# Reading a nanobody's interface with an oxygenase ferredoxin

The target is the ferredoxin subunit of a non-heme iron oxygenase.

Target sequence: MQWHFVAILEDIEEDDVMRVNVENIPIAIYRLSEGCFATHDICTHAYACLSDGYIENDTVECPLHQGIFHIPTGRPVSGPVSEPLTTYPVKLEGGKVYVGLE

The binder is a nanobody of 121 residues, with this starting sequence: ELQLVESGGGLVQAGGSLTVSCAASGFTGNFLLSGWSRQAPGKERELVAGIDSNGNTRYADTVKGRFTISRDNAKNTLYLQMNSLKPEDTAMYYCARMDWNSVSNKIETYWGQGTQVTVSG

Here is the predicted structure of the unmutated complex.
Amino acid sequence: MQWHFVAILEDIEEDDVMRVNVENIPIAIYRLSEGCFATHDICTHAYACLSDGYIENDTVECPLHQGIFHIPTGRPVSGPVSEPLTTYPVKLEGGKVYVGLE
Amino acid sequence: ELQLVESGGGLVQAGGSLTVSCAASGFTGNFLLSGWSRQAPGKERELVAGIDSNGNTRYADTVKGRFTISRDNAKNTLYLQMNSLKPEDTAMYYCARMDWNSVSNKIETYWGQGTQVTVSG
Repeated sequence: MQWHFVAILEDIEEDDVMRVNVENIPIAIYRLSEGCFATHDICTHAYACLSDGYIENDTVECPLHQGIFHIPTGRPVSGPVSEPLTTYPVKLEGGKVYVGLE
Repeated sequence: ELQLVESGGGLVQAGGSLTVSCAASGFTGNFLLSGWSRQAPGKERELVAGIDSNGNTRYADTVKGRFTISRDNAKNTLYLQMNSLKPEDTAMYYCARMDWNSVSNKIETYWGQGTQVTVSG
């Protein structure tokens, strides 16, 4: 497991999402009331970015076809999506956000 | 400018196989992901398969186990091997590429003109 510094927590709005590039992988970083989470940024149903999507509680809606994913697990919730998003471990240290890659 | 040109589409019997390809030229930005989407008449364009710069692949559930995406970096060419084809796979197949624009911090998506795949039977 390699930890990558990706963002300052305060730069991510509460209930919002930020796109980062980690080893040329586009990753969406979500700041939710229950914590920070990370998924692959590209929707599994369409060539669209989840970081451009809409957050509701612990779900994100893809902006193109309105597929909905559960952010903490990447599991599809509703809409045309059927494949889960890849998720990545996140840790917070000293107001810094880190993403774990193998 | 980046250009994507698909080829290899055609008419094939159900249960058959077909390979479509996408040649890329005129690169801009940082390559993140390339792949295939398809659009059947009256339906929205949907992701079929993708491959990132690290070689990780992703597939729509409806094609998993039947389709294989691959990339030949030396030729800047993307391939989709389609096996066990069904009439439901009939669609216009579009090549897609997503690049990172590090100056604007935006992901830009480029599309080809498409190649028709028709599965009869």

The site on the target lies mostly in loops. It includes the stretch from Arg19 to Pro26, the stretch from His40 to Cys49, and the outlying His65 and Glu83. Residues are numbered sequentially along each chain, without an antibody numbering scheme. All structures and binding outcomes here are computed, and none has been tested by experiment.

Each variant is made from, and compared with, the best design so far, called the parent. Substitutions are always in the binder.

## The CDR loops against target Tyr47 and Asn24

For predicted binding, is the M98G variant an upgrade or a downgrade?

A large downgrade. In the parent, CDR3 residue Met98 rests against target Ile42 and Tyr47. Glycine removes that hydrophobic side chain, and the variant cannot be placed on the target with confidence. The methionine probably supplies important nonpolar packing.

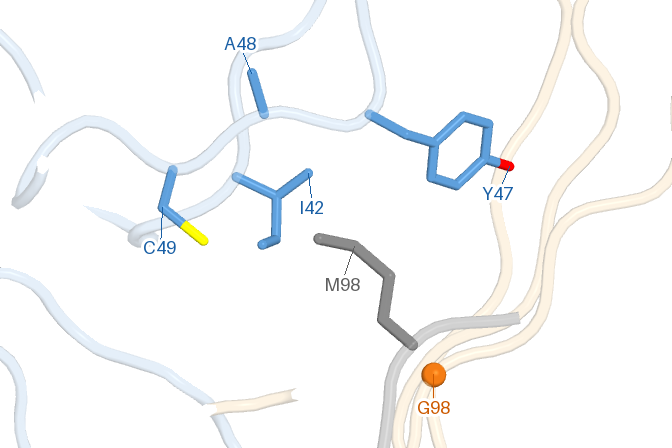
M98G is overlaid on the parent's pose near target Ile42, Tyr47, Ala48 and Cys49, with the old side chain gray, the new residue orange and the target blue. Throughout, dashed lines are the polar contacts of just the one model drawn; the text counts only contacts that most of the models share.

Does N54Y improve this binder's predicted affinity?

Yes, predicted affinity improves greatly, and this variant becomes the parent. Asn54 in CDR2 only grazes target Glu23 and Ile25, whereas tyrosine forms a hydrogen bond to the Glu23 backbone. Its greater length seems to bridge a gap that asparagine leaves open.

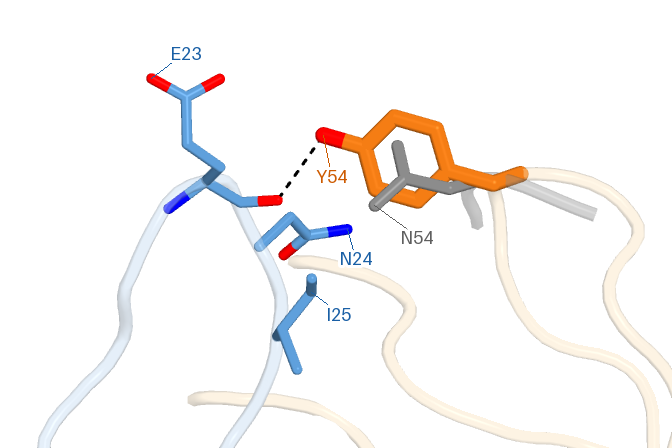
N54Y is shown beside target Glu23, Asn24 and Ile25.

How do L32H and G35E together look for binding?

Very poor: modeled binding deteriorates sharply. In the parent's CDR1, Leu32 lies against target Asn24 and Pro26, and the Gly35 backbone hydrogen-bonds to target Tyr47. The variant yields no reliable pose. A polar ring at 32 or a charge crowded beside Tyr47 could be responsible, but their effects cannot be separated.

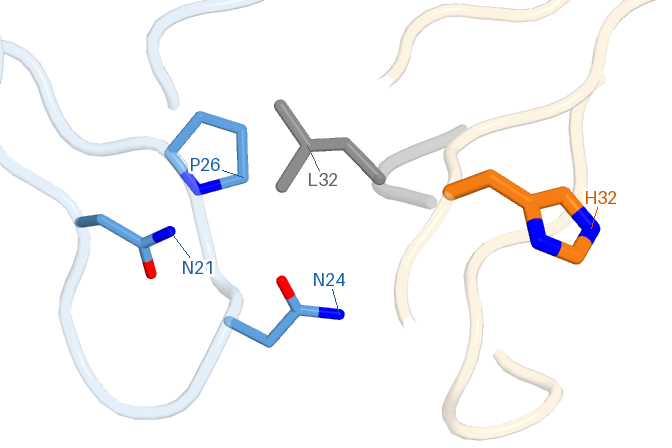
L32H is overlaid on the parent's pose near target Asn21, Asn24 and Pro26.

Is S53N expected to be affinity-enhancing, affinity-reducing or neutral?

Strongly affinity-reducing, by prediction. Ser53 in CDR2 hydrogen-bonds to target Asn24, while asparagine hardly reaches it. Binder Phe31 and Leu32 also lose their contacts with Asn24, and binder Gly35 loses its bond to target Tyr47. Both side chains are polar, so serine's shorter length is probably what suits this spot.

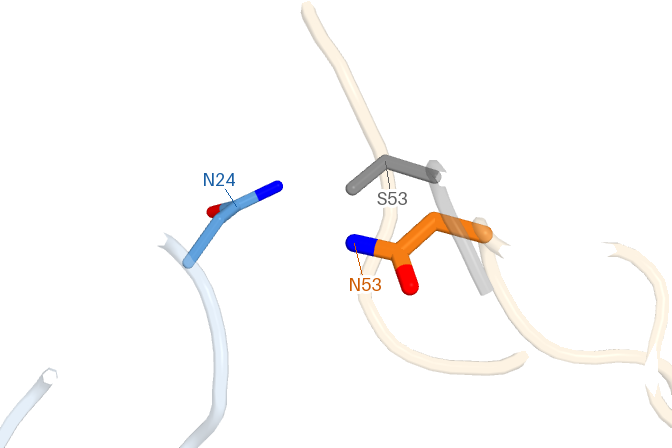
S53N is shown with target Asn24.

Is the L32V variant predicted to bind more tightly than the parent?

Yes, it binds more tightly in the model, and Val32 is carried forward. Valine keeps leucine's contacts with target Asn24 and Pro26, and binder Ile107 now meets Pro26 too. The shorter hydrophobic side chain may let the surfaces settle closer.

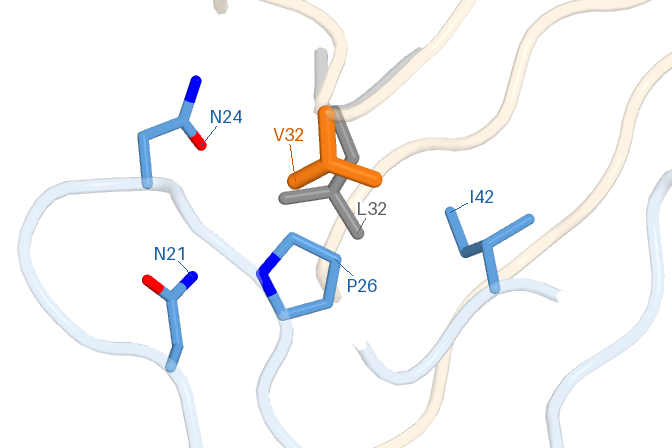
L32V is shown among target Asn21, Asn24, Pro26 and Ile42.

## The pocket around target Tyr47 and the adjoining CDR1

Is the variant with G35V and A96W a predicted upgrade or downgrade?

A large downgrade. Binder Gly35 bonds to target Tyr47 through its backbone, and binder Ala96 sits against the same residue. With both enlarged, no dependable pose emerges. The pair probably takes up room that the tyrosine needs, though neither substitution can be blamed individually.

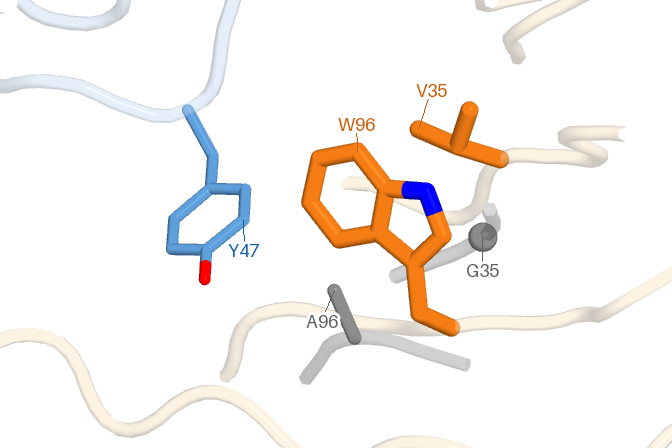
A96W and G35V are shown with target Tyr47.

Does G50V improve the computed affinity?

No, computed affinity drops steeply. Gly50 in CDR2 has little contact with target Tyr47, and valine presses against it. Binder Val32 gains contact with target Ile42, as does binder Arg58 with target Thr44. However, binder Phe31 and Val32 let go of target Asn24, and binder Leu33 leaves Ile42. The added bulk appears to shift the binder out of its fit.

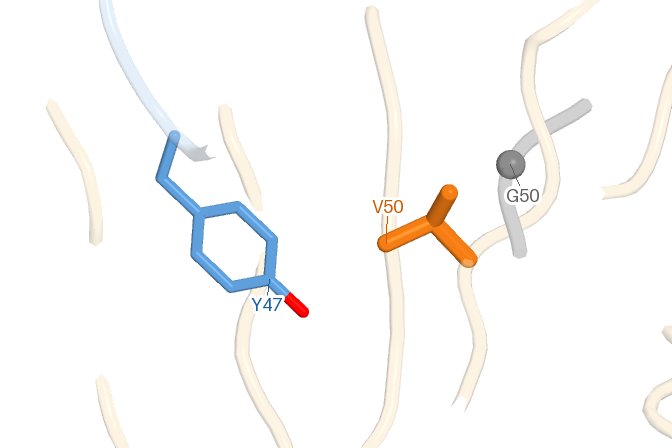
G50V is shown with target Tyr47.

How does F31L look for binding?

Unremarkable, with predicted binding about the same, so the parent keeps Phe31. This CDR1 position hydrogen-bonds to target Asn24 through its backbone, and leucine preserves the bond. That likely explains why the aromatic ring is not missed.

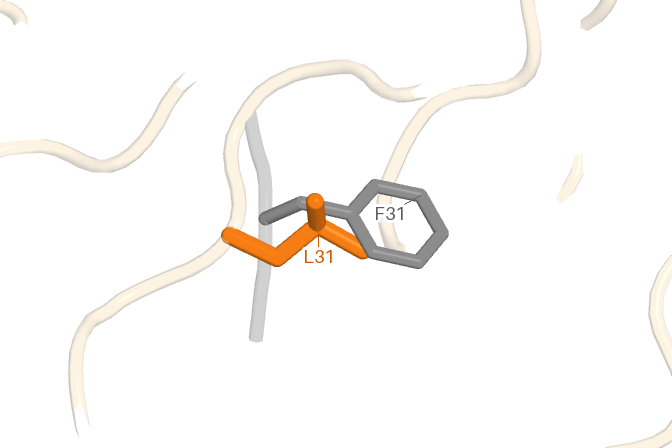
F31L is shown with no target residue near enough to be drawn.

Would the predictions class G50K as affinity-enhancing, affinity-reducing or neutral?

They class it as strongly affinity-reducing. Where glycine only brushes target Tyr47, lysine hydrogen-bonds to the backbone of target Cys43, and binder Arg58 gains a salt bridge to target Glu83. But the binder loses the Val32 contact with target Asn24, the Gly35 bond to Tyr47 and the Glu44 bond to target His65. As with valine, making room for a side chain here seems to disturb the wider interface.

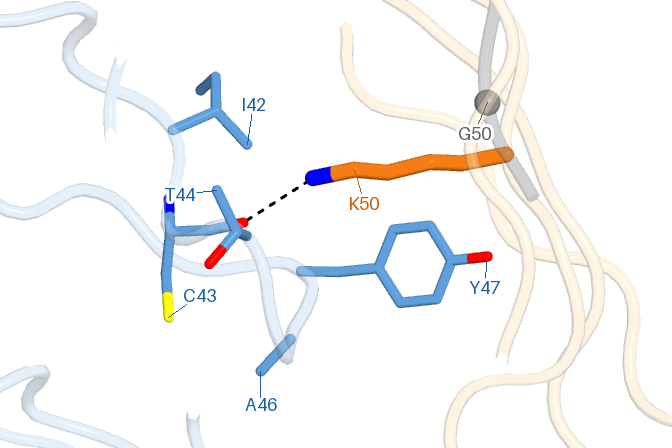
G50K is shown among target Ile42, Cys43, Thr44, Ala46 and Tyr47.

With V32L and G35F, is the binder expected to hold the target more tightly than the parent does?

No, expected binding is far weaker. Leucine touches target Asn24 and Pro26 just as valine does. Phenylalanine leans on target Tyr47 in place of glycine's backbone hydrogen bond. Binder Trp36 loses its own bond to Tyr47 and binder Glu44 parts from target His65, although binder Arg58 gains contact with target Thr44. Leucine has already ranked below valine, and crowding at 35 plausibly adds to the cost, but G35F is not tested alone.

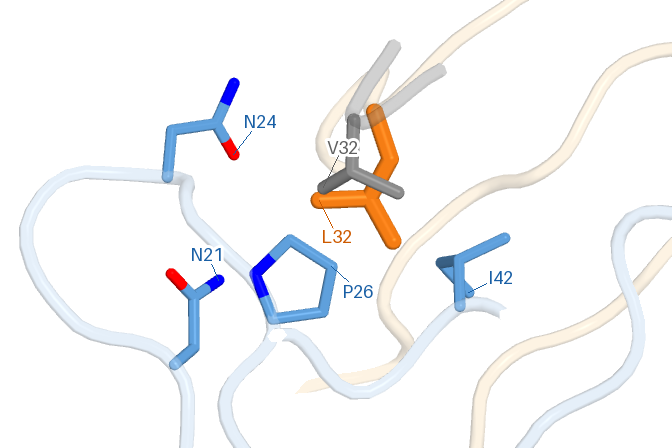
V32L is shown among target Asn21, Asn24, Pro26 and Ile42.

## The rim at target Asn24 and Arg19

For modeled binding, do N30D and K106Q together make an upgrade or a downgrade?

An upgrade, and both pass into the parent. Before and after, CDR1 position 30 only skims target Asn24, and CDR3 position 106 only skims target Arg19, so the contacts do not explain the gain. Removing a positive charge near Arg19 might help, but neither substitution can claim the credit alone.

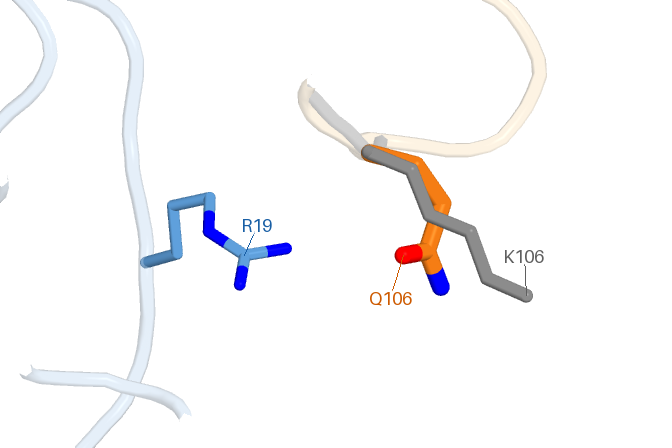
K106Q is shown with target Arg19.

Does D30E improve predicted affinity for the target?

No, predicted affinity drops. The longer glutamate lies against target Asn24, which aspartate scarcely touches. The charge is the same, and the added contact offers no clear reason for the decline.

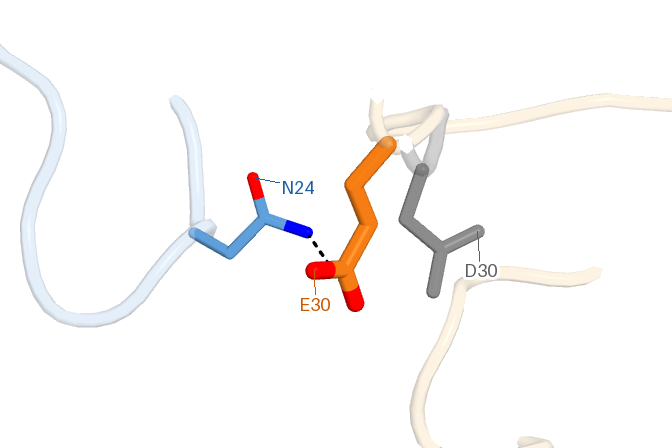
D30E is shown with target Asn24.

## The walls of the target Tyr47 pocket

How does A96L look for binding?

Very poor, with computed binding much worse. Leucine at this CDR3 position still touches target Tyr47, as alanine does. Yet binder Phe31 and Val32 lose target Asn24, and binder Leu33 loses target Ile42. These are the losses seen with G50V, suggesting that bulk beside the tyrosine displaces CDR1.

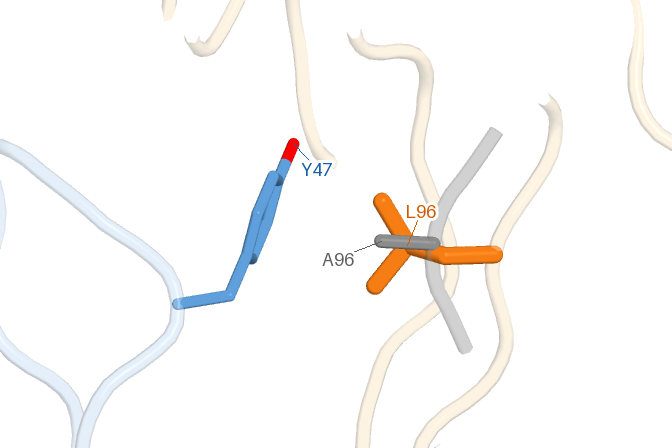
A96L is shown with target Tyr47.

In the model, is G50F affinity-enhancing, affinity-reducing or neutral?

It is modeled as strongly affinity-reducing. Glycine's glancing contact with target Tyr47 gives way to a ring set against target His40, Ile42 and Tyr47. Binder Ser37 also meets Tyr47, and binder Tyr54 adds contacts with target Glu23. Once again, though, binder Phe31 and Val32 lose target Asn24, and binder Leu33 loses Ile42. Branched, charged and aromatic replacements all fare badly at 50, which points to a lack of space.

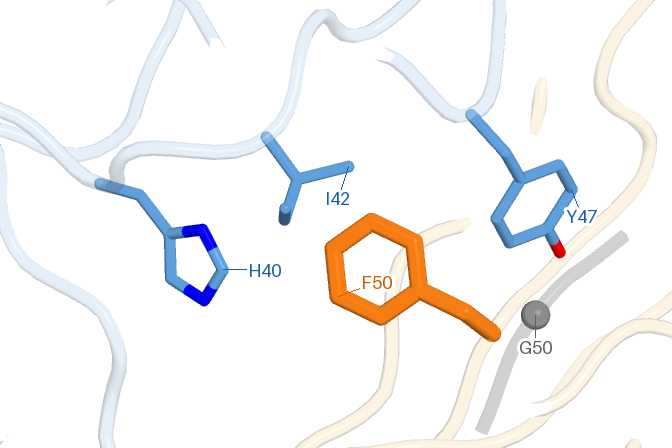
G50F is shown with target His40, Ile42 and Tyr47.

## CDR3 along the target strand from Arg19 to Asn21

Is the Q106D variant predicted to bind more tightly than the parent?

No, predicted binding is essentially unchanged, and Gln106 stays. Aspartate forms a salt bridge with target Arg19, which glutamine only brushes. At the edge of an interface, the cost of drawing charges away from water may cancel the benefit of pairing them.

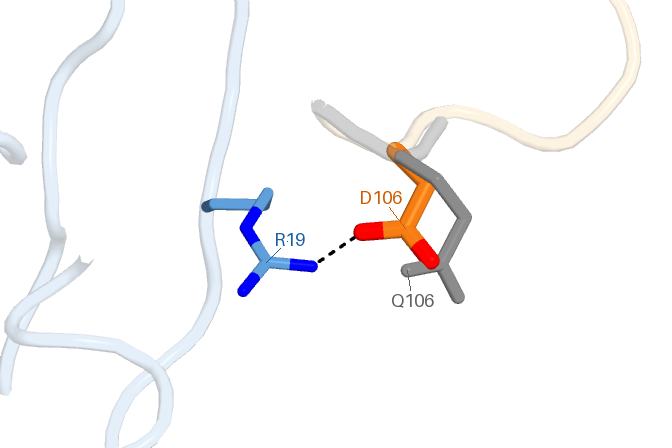
Q106D is shown with target Arg19.

Is W100L an upgrade or a downgrade for predicted binding?

A downgrade. Binder Trp100 spreads across target Arg19, Val20 and Asn21, while leucine reaches only Asn21. Binder Asn105 gains a hydrogen bond to the Arg19 backbone, but this apparently cannot replace the broad ring's coverage.

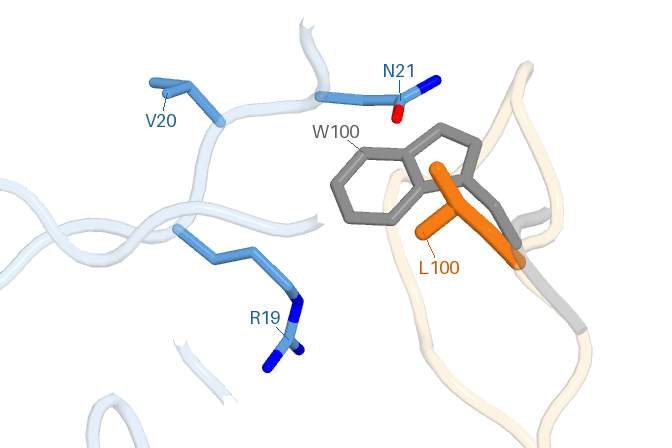
W100L is shown beside target Arg19, Val20 and Asn21.

## The whole interface

The best design of the series carries N30D, L32V, N54Y and K106Q. Its predicted binding is far better than that of the start, and its interface is modeled with confidence.

Final sequence: ELQLVESGGGLVQAGGSLTVSCAASGFTGDFVLSGWSRQAPGKERELVAGIDSYGNTRYADTVKGRFTISRDNAKNTLYLQMNSLKPEDTAMYYCARMDWNSVSNQIETYWGQGTQVTVSG

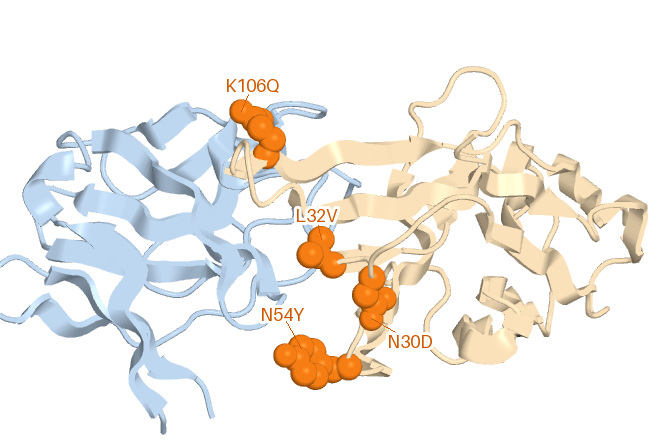
The final complex is shown with the target pale blue, the binder pale orange and the side chains that differ from the start as orange spheres.

The predictions favor a binder that encloses target Tyr47 while leaving it room. The binder's backbone at 35, 36 and 49 hydrogen-bonds to the tyrosine, and its Leu33, Leu47, Ala96, Met98 and Trp111 provide a nonpolar lining. Glycine is favored at 50, alanine at 96 and a substantial hydrophobic side chain at 98. Glycine also looks safest at 35, although it is only replaced alongside other substitutions.

Along target Glu23 to Pro26, the favored binder residues are a compact valine at 32, a short hydrogen-bonding serine at 53 and a long-reaching tyrosine at 54. A broad tryptophan at 100 covers the neighboring target strand. At the rim, binder Asp30 and Gln106 are favored as a pair, while 31 tolerates leucine and 106 tolerates aspartate. The framework also links binder Glu44 to target His65 and binder Lys64 to target Glu83, though no variant changes those positions.

The predictions disfavor adding bulk around target Tyr47, trimming binder Met98 or Trp100, and lengthening binder Ser53 or Asp30. Above all, they disfavor new local contacts that come at the expense of CDR1's hold on target Asn24.